Target, an acyltransferase from Bacteroidales: MGDSHGVISIGRNLAVSDIFLTTADVNNKITIGDDCLISAKVIVRGSDGHSIIDDSTGRRINPAKDVTIGDRVWIGYGVTILKGSVIGDDSVIGTNALVSGNIPAHSVAVGFPAKVIKENISWKEERIKS
Starting binder, an antibody Fv with heavy chain H: and light chain L:, numbered sequentially along each chain: VH: EVQLVESGGGLVQPGGSLRLSCAASGFTLSSYIMHWVRQAPGKGLEWVGWIWAGYGMTDYADSVKGRFTISADTSKNTAYLQMNSLRAEDTAVYYCARFDEALDYWGQGTLVTVSS VL: DIQMTQSPSSLSASVGDRVTITCRASQDIIVALAWYQQKPGKAPKLLIYSASTLQSGVPSRFSGSGSGTDFTLTISSLQPEDFATYYCQQYYNKHYTFGQGTKVEIK

Folding the sequences together gives this model.
């Protein structure tokens, strides 16, 4: 087990109530873009913390993986974002969701694990008149 | 072909222990959240807990937390439910199920009877 | 935990009837809801996920609707093989919960 450095890159104008970010001993990166709105009790995991080794090969089977959160992403309360996840720009992640893969841009995803339920959306905090 | 086969059920006295197995074939178990769901005789379905072995994550229903442990052996493509400090109300058929969009594949179930 | 309440608890119907079963969540689950069919002595079978999406291989007489807190399973023309108990289930958060079940008996 060798030393390595994780990188956390956070864009401009982040509004966050409570976030926990973890990286691994391996060179991996957590990126959060510009103008994101992140609620409380959000967890972003770049790694599982410890190595799990396949004894037959000697290889680690749970390596760290990058997490990329784009620009203008709205992340609800209690969301967990797992290693290797990508969340596209302008997307909304519903309360309590578990993100484990790629959420396209302009999408709403909900559930445990998260599934896209609506595409081609954008979001604003202010009320919009029809 | 996706298949799930539970085993290890039987009769056990209160306070005892029992280990259930869920052998998976046709898919890689660690790539999915695997669930245990139980059904007491004549009753509805009750979620017990889940494991996502690929991420080293588990969680449990409040009714079993502290007494039950879910684990997996990825080399055998098998999940386990270790049940300790068993109570009469734990008597049920125990199913394992895979989550993909919802619980899409279930095993046949294995009966656990907790009786003095 | 999110409580799921089904109605009715049981019903009797004739072959060909339209059958409707409702499910109410104690909080907004958006569309993170599935419906299962269980026949006596068998494991549950997935019918509907995401509130309204029909699982592959499930007959088109089954349909689901609703969002938020109120959901409905409909069988448009009941068949003899539809005698079963039906469960709704939420997967909105990490602690899954099921409705109490609706037993459908065929006259």
């Amino acid at each position: 087990m060798g030393d390595s450095h994780g990188v956390i890159s956070i864009g401009r104008n982040l509004a966050v109530s409570d976030i926990f970010l973890t990286t691994a001993d391996v060179n991996n990166k957590i990126t959060i873009g510009d103008d994101c709105l992140i609620s409380a009790k959000v967890i972003v995991r770049g790694s599982d913390g410890h190595s799990i080794i396949d004894d037959s090969t000697g290889r680690r089977i749970n390596p760290a993986k990058d997490v990329t959160i784009g620009d203008r992403v709205w992340i609800g309360y209690g969301v967990t974002i797992l290693k290797g996840s990508v969340i596209g720009d302008d997307s909304v992640i519903g309360t309590n969701a578990l993100v484990s893969g790629n959420i396209p841009a302009h999408s709403v995803a909900v559930g445990f694990p998260a599934k896209v339920i609506k595409e081609n959306i954008s979001w604003k905090e202010e009320r919009i008149k029809s | 072909e996706v298949q799930l086969v539970e085993s290890g059920g039987g009769l056990v006295q209160p306070g005892g222990s029992l280990r259930l197995s869920c052998a998976a074939s046709g898919f890689t178990l660690s790539s999915y959240i695997m669930h245990w769901v139980r059904q007491a005789p004549g009753k509805g379905l009750e979620w017990v807990g889940w494991i996502w072995a690929g991420y080293g994550m588990t969680d449990y229903a409040d009714s079993v937390k502290g007494r039950f442990t879910i684990s997996a052996d990825t080399s055998k493509n098998t999940a386990y439910l270790q049940m300790n400090s068993l109570r009469a109300e734990d008597t049920a058929v125990y199913y394992c199920a895979r989550f993909d969009e919802a619980l899409d594949y279930w095993g046949q179930g294995t009966l656990v009877t907790v009786s003095s | 935990d999110i409580q799921m309440t089904q109605s009715p608890s049981s019903l009797s119907a004739s072959v060909g009837d339209r059958v409707t079963i409702t499910c109410r969540a104690s909080q907004d689950i958006i569309v993170a809801l599935a419906w299962y069919q269980q026949k006596p002595g068998k494991a549950p079978k997935l019918l509907i996920y995401s509130a309204s999406t029909l699982q592959s291989g499930v007959p088109s007489r089954f349909s689901g609707s609703g969002s938020g807190t109120d959901f409905t399973l409909t069988i448009s023309s009941l068949q003899p093989e539809d005698f079963a108990t039906y469960y709704c289930q939420q997967y909105y958060n990490k602690h899954y919960t099921f409705g109490q079940g609706t037993k459908v008996e065929i006259k």

Where does the binder sit, and what holds it there? Everything here, structures and outcomes alike, is computed; nothing has been measured in an assay. In the starting model, the binder covers a mostly greasy patch of the target. On the heavy chain, H:Ile33 and H:Phe99 pack on the target's Pro113, and H:Trp50 packs on its Phe112. H:Trp52, H:Tyr55 and H:Met57 gather around the target's Leu82, with H:Trp52 also reaching Leu98 and Ser100, and H:Tyr55 reaching Lys83. On the light chain, L:Ile30 packs on the target's Val110, L:Val31 on Ile117, L:Asn93 on Asn96 and L:Lys94 on Phe112. Two hydrogen bonds also hold Phe112: one runs backbone to backbone from L:Tyr91, the other from the side chain of L:Tyr96 to the target's backbone. This starting binder is the first baseline.

## L:N93I with L:K94M

Do L:N93I and L:K94M, neighbors in CDR-L3, strengthen the binding of the binder to the target?

No, binding is predicted to get much weaker, and the baseline stays as it is. L:Asn93 packs on the target's Asn96 and L:Lys94 on its Phe112. The model cannot place the variant reliably, so its new contacts are unknown. One plausible reason is that isoleucine offers polar Asn96 only a greasy surface.

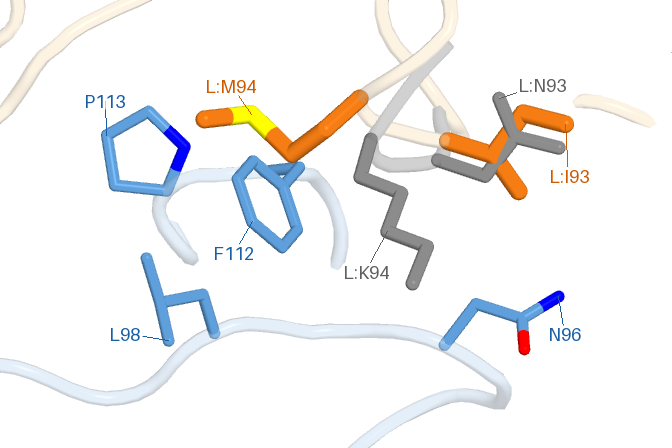
L:N93I and L:K94M laid onto the earlier design's pose, with the old side chains in gray, the new ones in orange and the target's Asn96, Leu98, Phe112 and Pro113 in blue. These views use one predicted model apiece and draw its polar contacts as dashes; some don't hold up in repeat predictions, and the text doesn't count them.

## H:W50L with L:K94F

Assess whether H:W50L, in CDR-H2, and L:K94F, in CDR-L3, damage binding to the target.

They do; predicted binding suffers badly, and neither substitution is kept. Both original residues pack on the target's Phe112, so this design changes two sides of one contact. No dependable placement emerges for either new side chain. Leucine is smaller than tryptophan and has no aromatic ring, which probably leaves Phe112 less well covered.

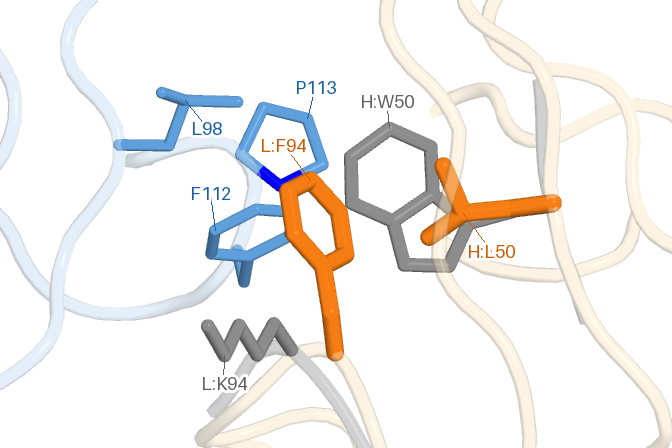
H:W50L and L:K94F laid onto the earlier design's pose, near the target's Leu98, Phe112 and Pro113.

## L:A32V with L:Y92F

My supervisor asked me to check this, so I would be grateful for your help: is the version with L:A32V, in CDR-L1, and L:Y92F, in CDR-L3, a better binder than the baseline?

Yes, it is predicted to be the better binder, and both substitutions are carried forward. L:Ala32 makes no lasting contact, while L:Val32 packs on the target's Val110 and Gly111. L:Tyr92 only grazes the target, while L:Phe92 packs on Thr95 and Asn96. H:Tyr55 also gains packing on Ser100. The added greasy contact likely helps, though the two substitutions cannot be credited separately.

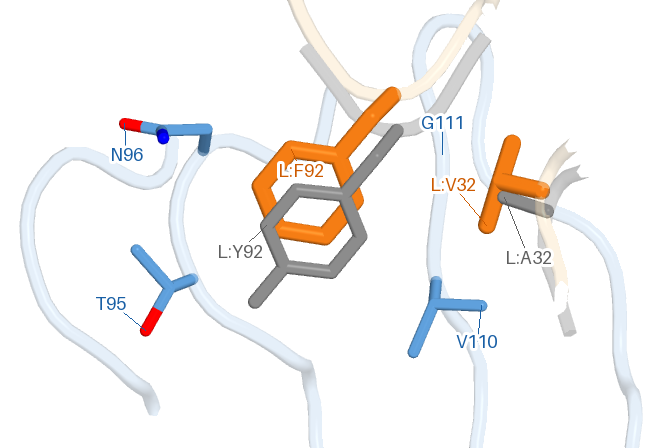
L:A32V and L:Y92F beside the target's Thr95, Asn96, Val110 and Gly111.

## L:I30V with L:V32K

Tell me if L:I30V and L:V32K, both in CDR-L1, compromise binding.

Yes, binding is predicted to be compromised, though less drastically than in the first two designs, and the baseline keeps L:Ile30 and L:Val32. L:Val30 still packs on the target's Val110. L:Lys32 still packs on Val110 and Gly111, and its side chain adds a hydrogen bond to the backbone of Val110. Meanwhile L:Val31 loses its packing on Ile117. Placing a charge in a greasy spot may cost more than the new bond returns.

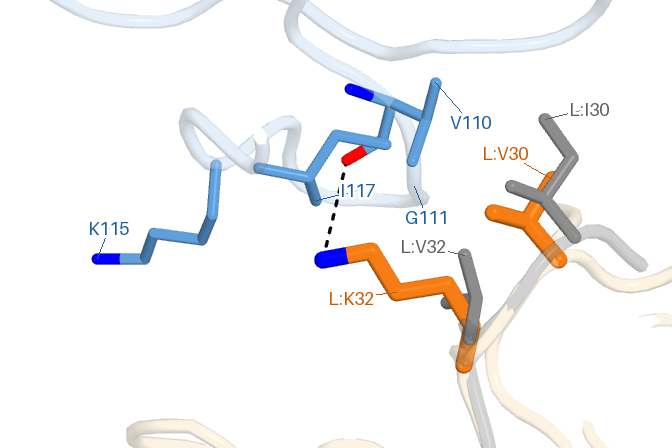
L:I30V and L:V32K beside the target's Val110, Gly111, Lys115 and Ile117.

## H:I33V with H:W52S

Would you expect H:I33V, in CDR-H1, and H:W52S, in CDR-H2, to loosen this binder's hold on the target?

Yes, the hold is predicted to loosen greatly, so the baseline is unchanged. H:Ile33 packs on the target's Pro113, and H:Trp52 spans Leu82, Leu98 and Ser100. The variant's pose is too uncertain to show what replaces these contacts. Serine is small and polar, so it probably cannot cover the two leucines as tryptophan does.

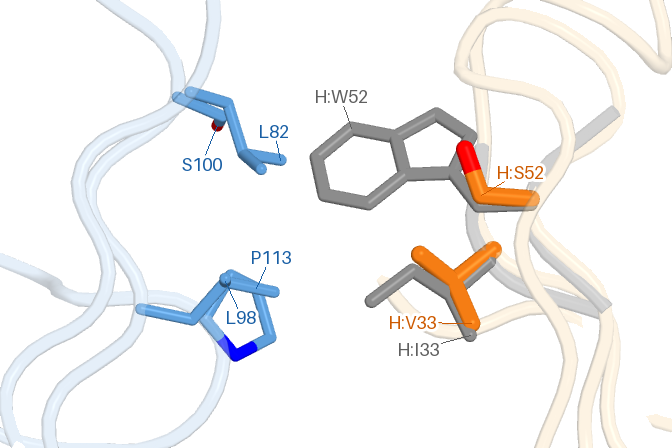
H:I33V and H:W52S laid onto the earlier design's pose, near the target's Leu82, Leu98, Ser100 and Pro113.

## H:G54R with H:F99Y

Do H:G54R, in CDR-H2, and H:F99Y, in CDR-H3, strengthen binding?

No, binding is predicted to become far weaker, and the baseline holds. H:Gly54 merely brushes the target's Asp48, Asn62 and Lys83, whereas H:Phe99 packs on Pro113. Where the new side chains settle is unclear. Arginine brings length and charge to a place where glycine has no side chain at all, which may disturb the fit.

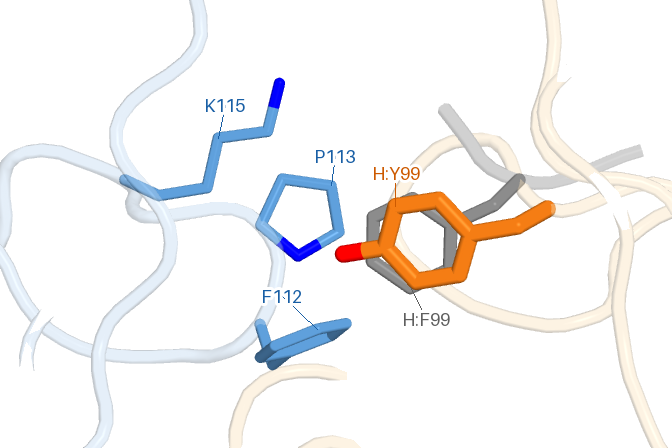
H:F99Y beside the target's Phe112, Pro113 and Lys115.

## H:G54R with L:V32G

Assess whether H:G54R, now paired with L:V32G in CDR-L1, damages binding.

It does; predicted binding suffers heavily, and the baseline retains H:Gly54 and L:Val32. L:Val32 packs on the target's Val110 and Gly111. The model settles on no trustworthy arrangement for the pair, but glycine has no side chain with which to keep that greasy contact, a likely part of the loss. How much H:G54R contributes remains open.

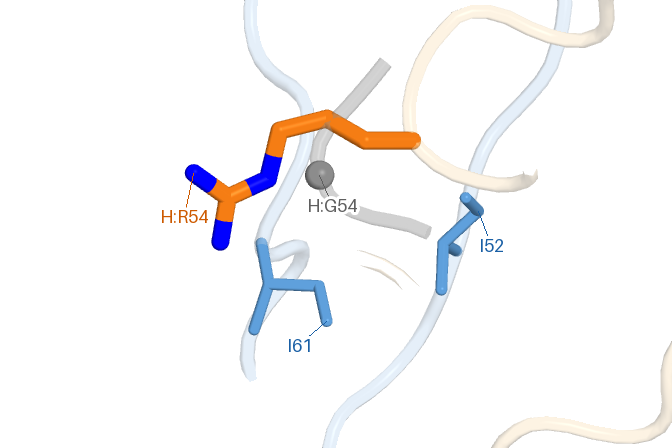
H:G54R beside the target's Ile52 and Ile61.

## L:Y91L with L:F92L

Is the version with L:Y91L and L:F92L, side by side in CDR-L3, a better binder than the baseline?

No, it is predicted to be a much poorer binder, and neither leucine is kept. L:Tyr91 bonds backbone to backbone with the target's Phe112, and L:Phe92 packs on Thr95 and Asn96. The variant's contacts cannot be read with confidence. Both substitutions remove an aromatic ring, and losing those flat, broad surfaces may unsettle the loop.

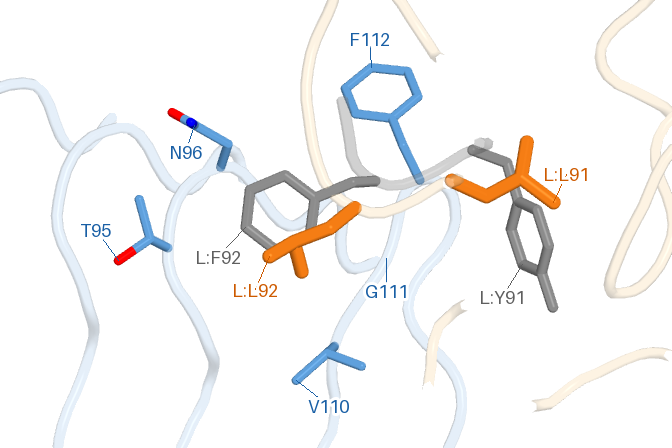
L:Y91L and L:F92L beside the target's Thr95, Asn96, Val110, Gly111 and Phe112.

## H:I33V with H:E101Q

Tell me if H:I33V, this time with H:E101Q in CDR-H3, compromises binding.

Yes, binding is predicted to be severely compromised, and the baseline stands. H:Ile33 packs on the target's Pro113, while H:Glu101 lies close to Lys115 with only slight contact. The new pose is unresolved. Glutamine is nearly the shape of glutamate but uncharged, so a favorable attraction to Lys115 may be lost. H:I33V could equally be responsible.

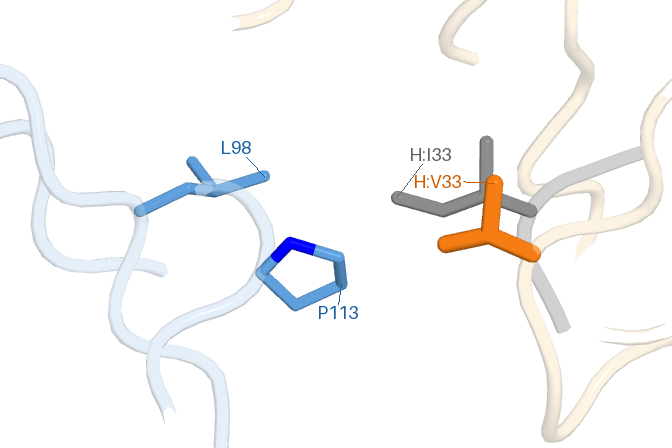
H:I33V beside the target's Leu98 and Pro113.

## H:Y55P with H:D100N

Would you expect H:Y55P, in CDR-H2, and H:D100N, in CDR-H3, to loosen the binder's hold?

Yes, it is predicted to loosen sharply, leaving the baseline as before. H:Tyr55 packs on the target's Leu82, Lys83 and Ser100, and its side chain hydrogen-bonds to the backbone of Ser100. H:Asp100 sits lightly against Lys115. No firm picture of the replacements is available, but proline has neither an aromatic ring nor a hydroxyl, so it cannot supply what tyrosine does.

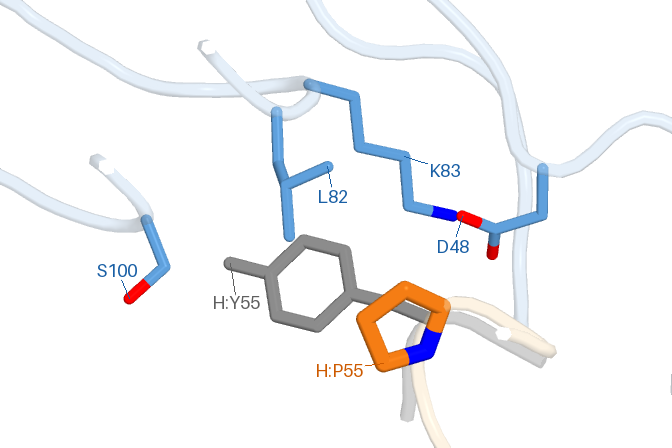
H:Y55P beside the target's Asp48, Leu82, Lys83 and Ser100.

## L:I30V with L:Y91F

Do L:I30V, in CDR-L1, and L:Y91F, in CDR-L3, strengthen binding?

No, binding is predicted to be far weaker, and the baseline does not change. L:Ile30 packs on the target's Val110, and L:Tyr91 bonds to Phe112 through its backbone. That bond does not use the tyrosine hydroxyl, the only group L:Y91F removes. With no reliable pose for the variant, the contacts do not explain the size of the drop.

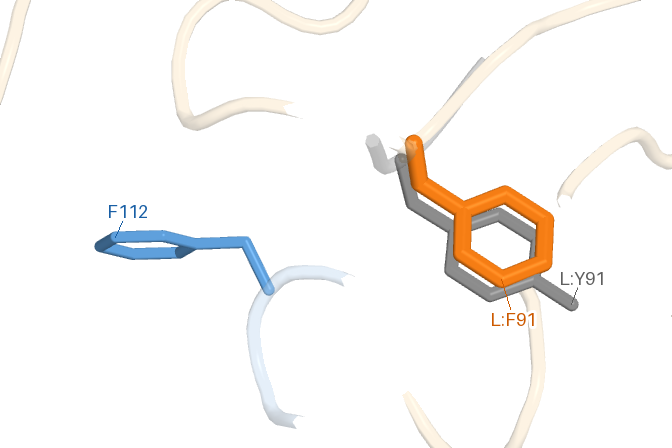
L:Y91F beside the target's Phe112.

## H:W52F with L:I30D

Assess whether H:W52F, in CDR-H2, and L:I30D, in CDR-L1, damage binding.

They don't; binding is predicted to improve, and both join the baseline. H:Phe52 packs on the same target residues as H:Trp52: Leu82, Leu98 and Ser100. L:Asp30 gives up the packing on Val110 and only skims Ile117, and L:Phe92 loses its packing on Thr95 and Asn96. Phenylalanine evidently keeps the aromatic, greasy contact in the model, but the contacts do not show where the gain comes from.

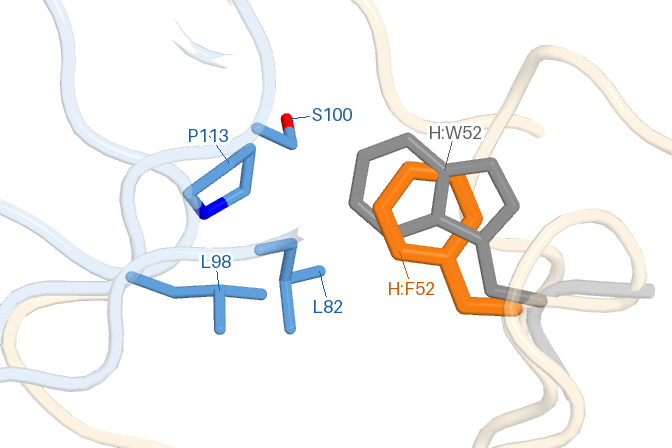
H:W52F beside the target's Leu82, Leu98, Ser100 and Pro113.

## H:D100Y with L:Y91F

Is the version with H:D100Y, in CDR-H3, and L:Y91F, in CDR-L3, a better binder than the updated baseline?

No, it is predicted to be a far poorer one, so H:Asp100 and L:Tyr91 remain. In this baseline, the backbone of H:Asp100 hydrogen-bonds to the target's Lys115; H:Tyr100 has no lasting contact. L:Phe91 keeps the backbone bond to Phe112, and L:Tyr96 gains packing there. Losing a negative charge beside positive Lys115 is a likely cost, although L:Y91F may add to it.

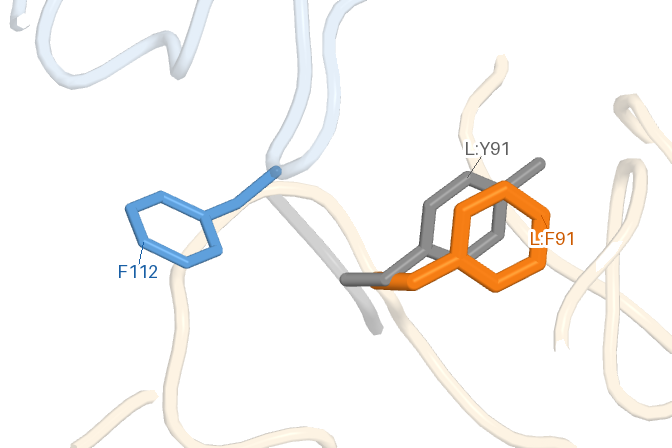
L:Y91F, in the design that also carries H:D100Y, beside the target's Phe112.

## H:Y55W with L:D30G

Tell me if H:Y55W, in CDR-H2, and L:D30G, in CDR-L1, compromise binding.

Yes, binding is predicted to be badly compromised, and the baseline is retained. H:Trp55 still packs on the target's Leu82, Lys83 and Ser100, but the side-chain hydrogen bond to the backbone of Ser100 is gone. L:Gly30 loses even the faint touch on Ile117. A new salt bridge between H:Asp100 and Lys115 does not rescue the design. The missing hydrogen bond is a reasonable suspect.

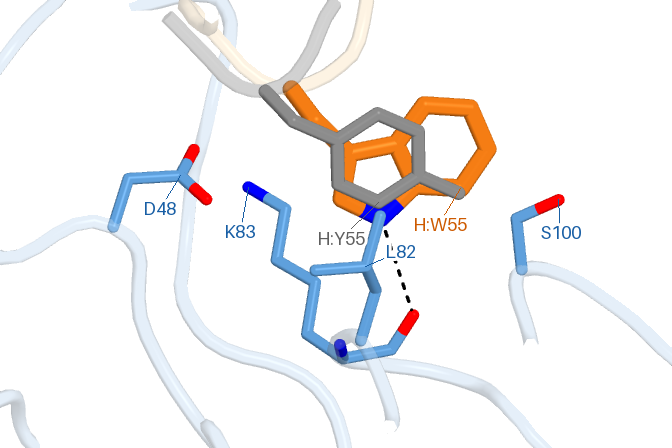
H:Y55W beside the target's Asp48, Leu82, Lys83 and Ser100.

## H:Y55W with H:F99Y

Would you expect H:Y55W, combined with H:F99Y in CDR-H3, to loosen the hold on the target?

Yes, the predicted hold loosens greatly, and the baseline carries on unaltered. H:Tyr55 packs on and hydrogen-bonds to the target around Ser100, while H:Phe99 packs on Pro113. The variant's own contacts are too uncertain to describe. Tyrosine adds a polar hydroxyl to a greasy contact at position 99, which may be unwelcome, but the two effects cannot be separated.

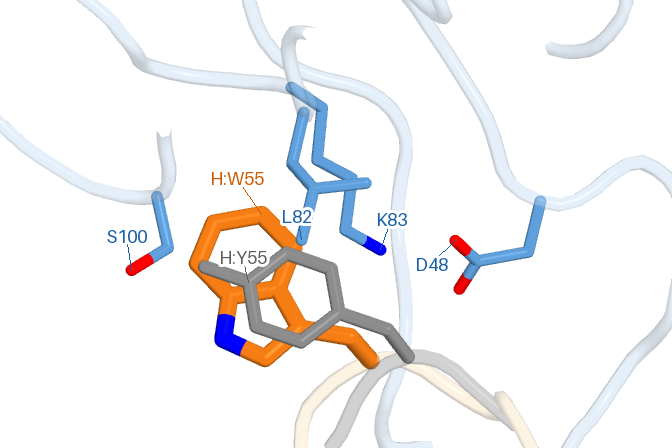
H:Y55W, in the design that also carries H:F99Y, beside the target's Asp48, Leu82, Lys83 and Ser100.

## L:V31L with L:K94V

Do L:V31L, in CDR-L1, and L:K94V, in CDR-L3, strengthen binding?

No, binding is predicted to weaken greatly, and the baseline keeps both original residues. L:Val31 packs on the target's Ile117, and L:Lys94 packs on Phe112. The model offers no clear view of their replacements. Like methionine and phenylalanine before it, valine removes the positive charge at position 94, which may matter, though each of those substitutions came with a partner.

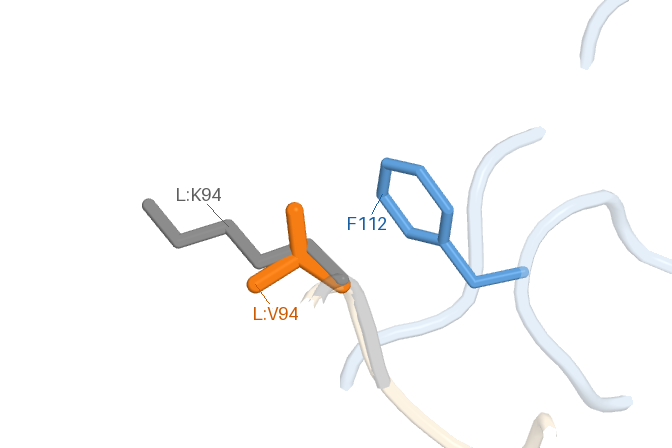
L:K94V beside the target's Phe112.

## H:F52G with H:Y55F

Assess whether H:F52G and H:Y55F, both in CDR-H2, damage binding.

They do; predicted binding drops sharply, and the baseline stays put. H:Gly52 loses all steady contact with the target's Leu82, Leu98 and Ser100. H:Phe55 packs on Leu82 and Leu98 and its backbone bonds to Arg45, but it lacks the hydroxyl that bonded to Ser100's backbone. H:Met57 also leaves Leu82. Removing the whole side chain at position 52 probably strips away much of the greasy contact.

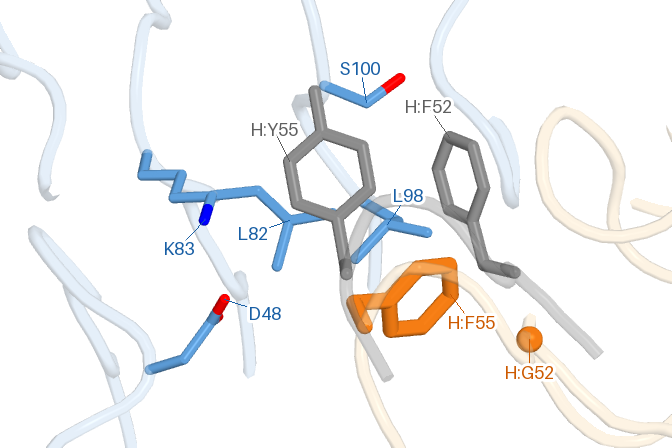
H:F52G and H:Y55F beside the target's Asp48, Leu82, Lys83, Leu98 and Ser100.

## The design that stands

Which binder is the overall best? It is the baseline carrying L:A32V, L:Y92F, H:W52F and L:I30D, predicted to bind far better than the start, with moderate confidence in its modelled interface.

Best design: VH: EVQLVESGGGLVQPGGSLRLSCAASGFTLSSYIMHWVRQAPGKGLEWVGWIFAGYGMTDYADSVKGRFTISADTSKNTAYLQMNSLRAEDTAVYYCARFDEALDYWGQGTLVTVSS VL: DIQMTQSPSSLSASVGDRVTITCRASQDIDVVLAWYQQKPGKAPKLLIYSASTLQSGVPSRFSGSGSGTDFTLTISSLQPEDFATYYCQQYFNKHYTFGQGTKVEIK

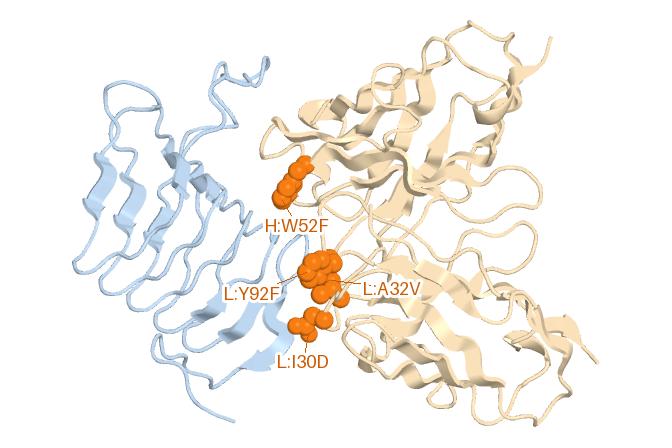
The whole final complex, with the target in pale blue, the binder in pale orange and the side chains that differ from the start as orange spheres.

## What the site asks for

What does this target want from a binder? The predictions favor a greasy, largely aromatic heavy-chain surface. Position H:52 needs an aromatic side chain over the target's Leu82 and Leu98: phenylalanine serves in the best design, while the designs with serine or glycine fare badly. Position H:55 favors tyrosine, which combines packing with a hydrogen bond to Ser100's backbone; every design with proline, tryptophan or phenylalanine there falls far behind. Keeping H:Trp50 against Phe112, and H:Ile33 and H:Phe99 against Pro113, is also favored.

What about charge? Negative H:Asp100 and H:Glu101 suit the neighborhood of the target's Lys115, and L:Lys94 is best left in place beside Phe112.

And the light chain? At L:32, a modest greasy residue such as valine suits Val110 and Gly111 better than lysine or glycine. L:Tyr91, L:Asn93 and L:Val31 are safest unchanged. L:Phe92 is favored over leucine, though its own packing fades in the final model. L:Asp30 is accepted without a clear explanation.

What should be avoided? Arginine at H:54, small or polar replacements in the greasy core, and loss of the H:Tyr55 hydroxyl. Since every substitution was tried alongside another, these remain leanings about each position, not proof.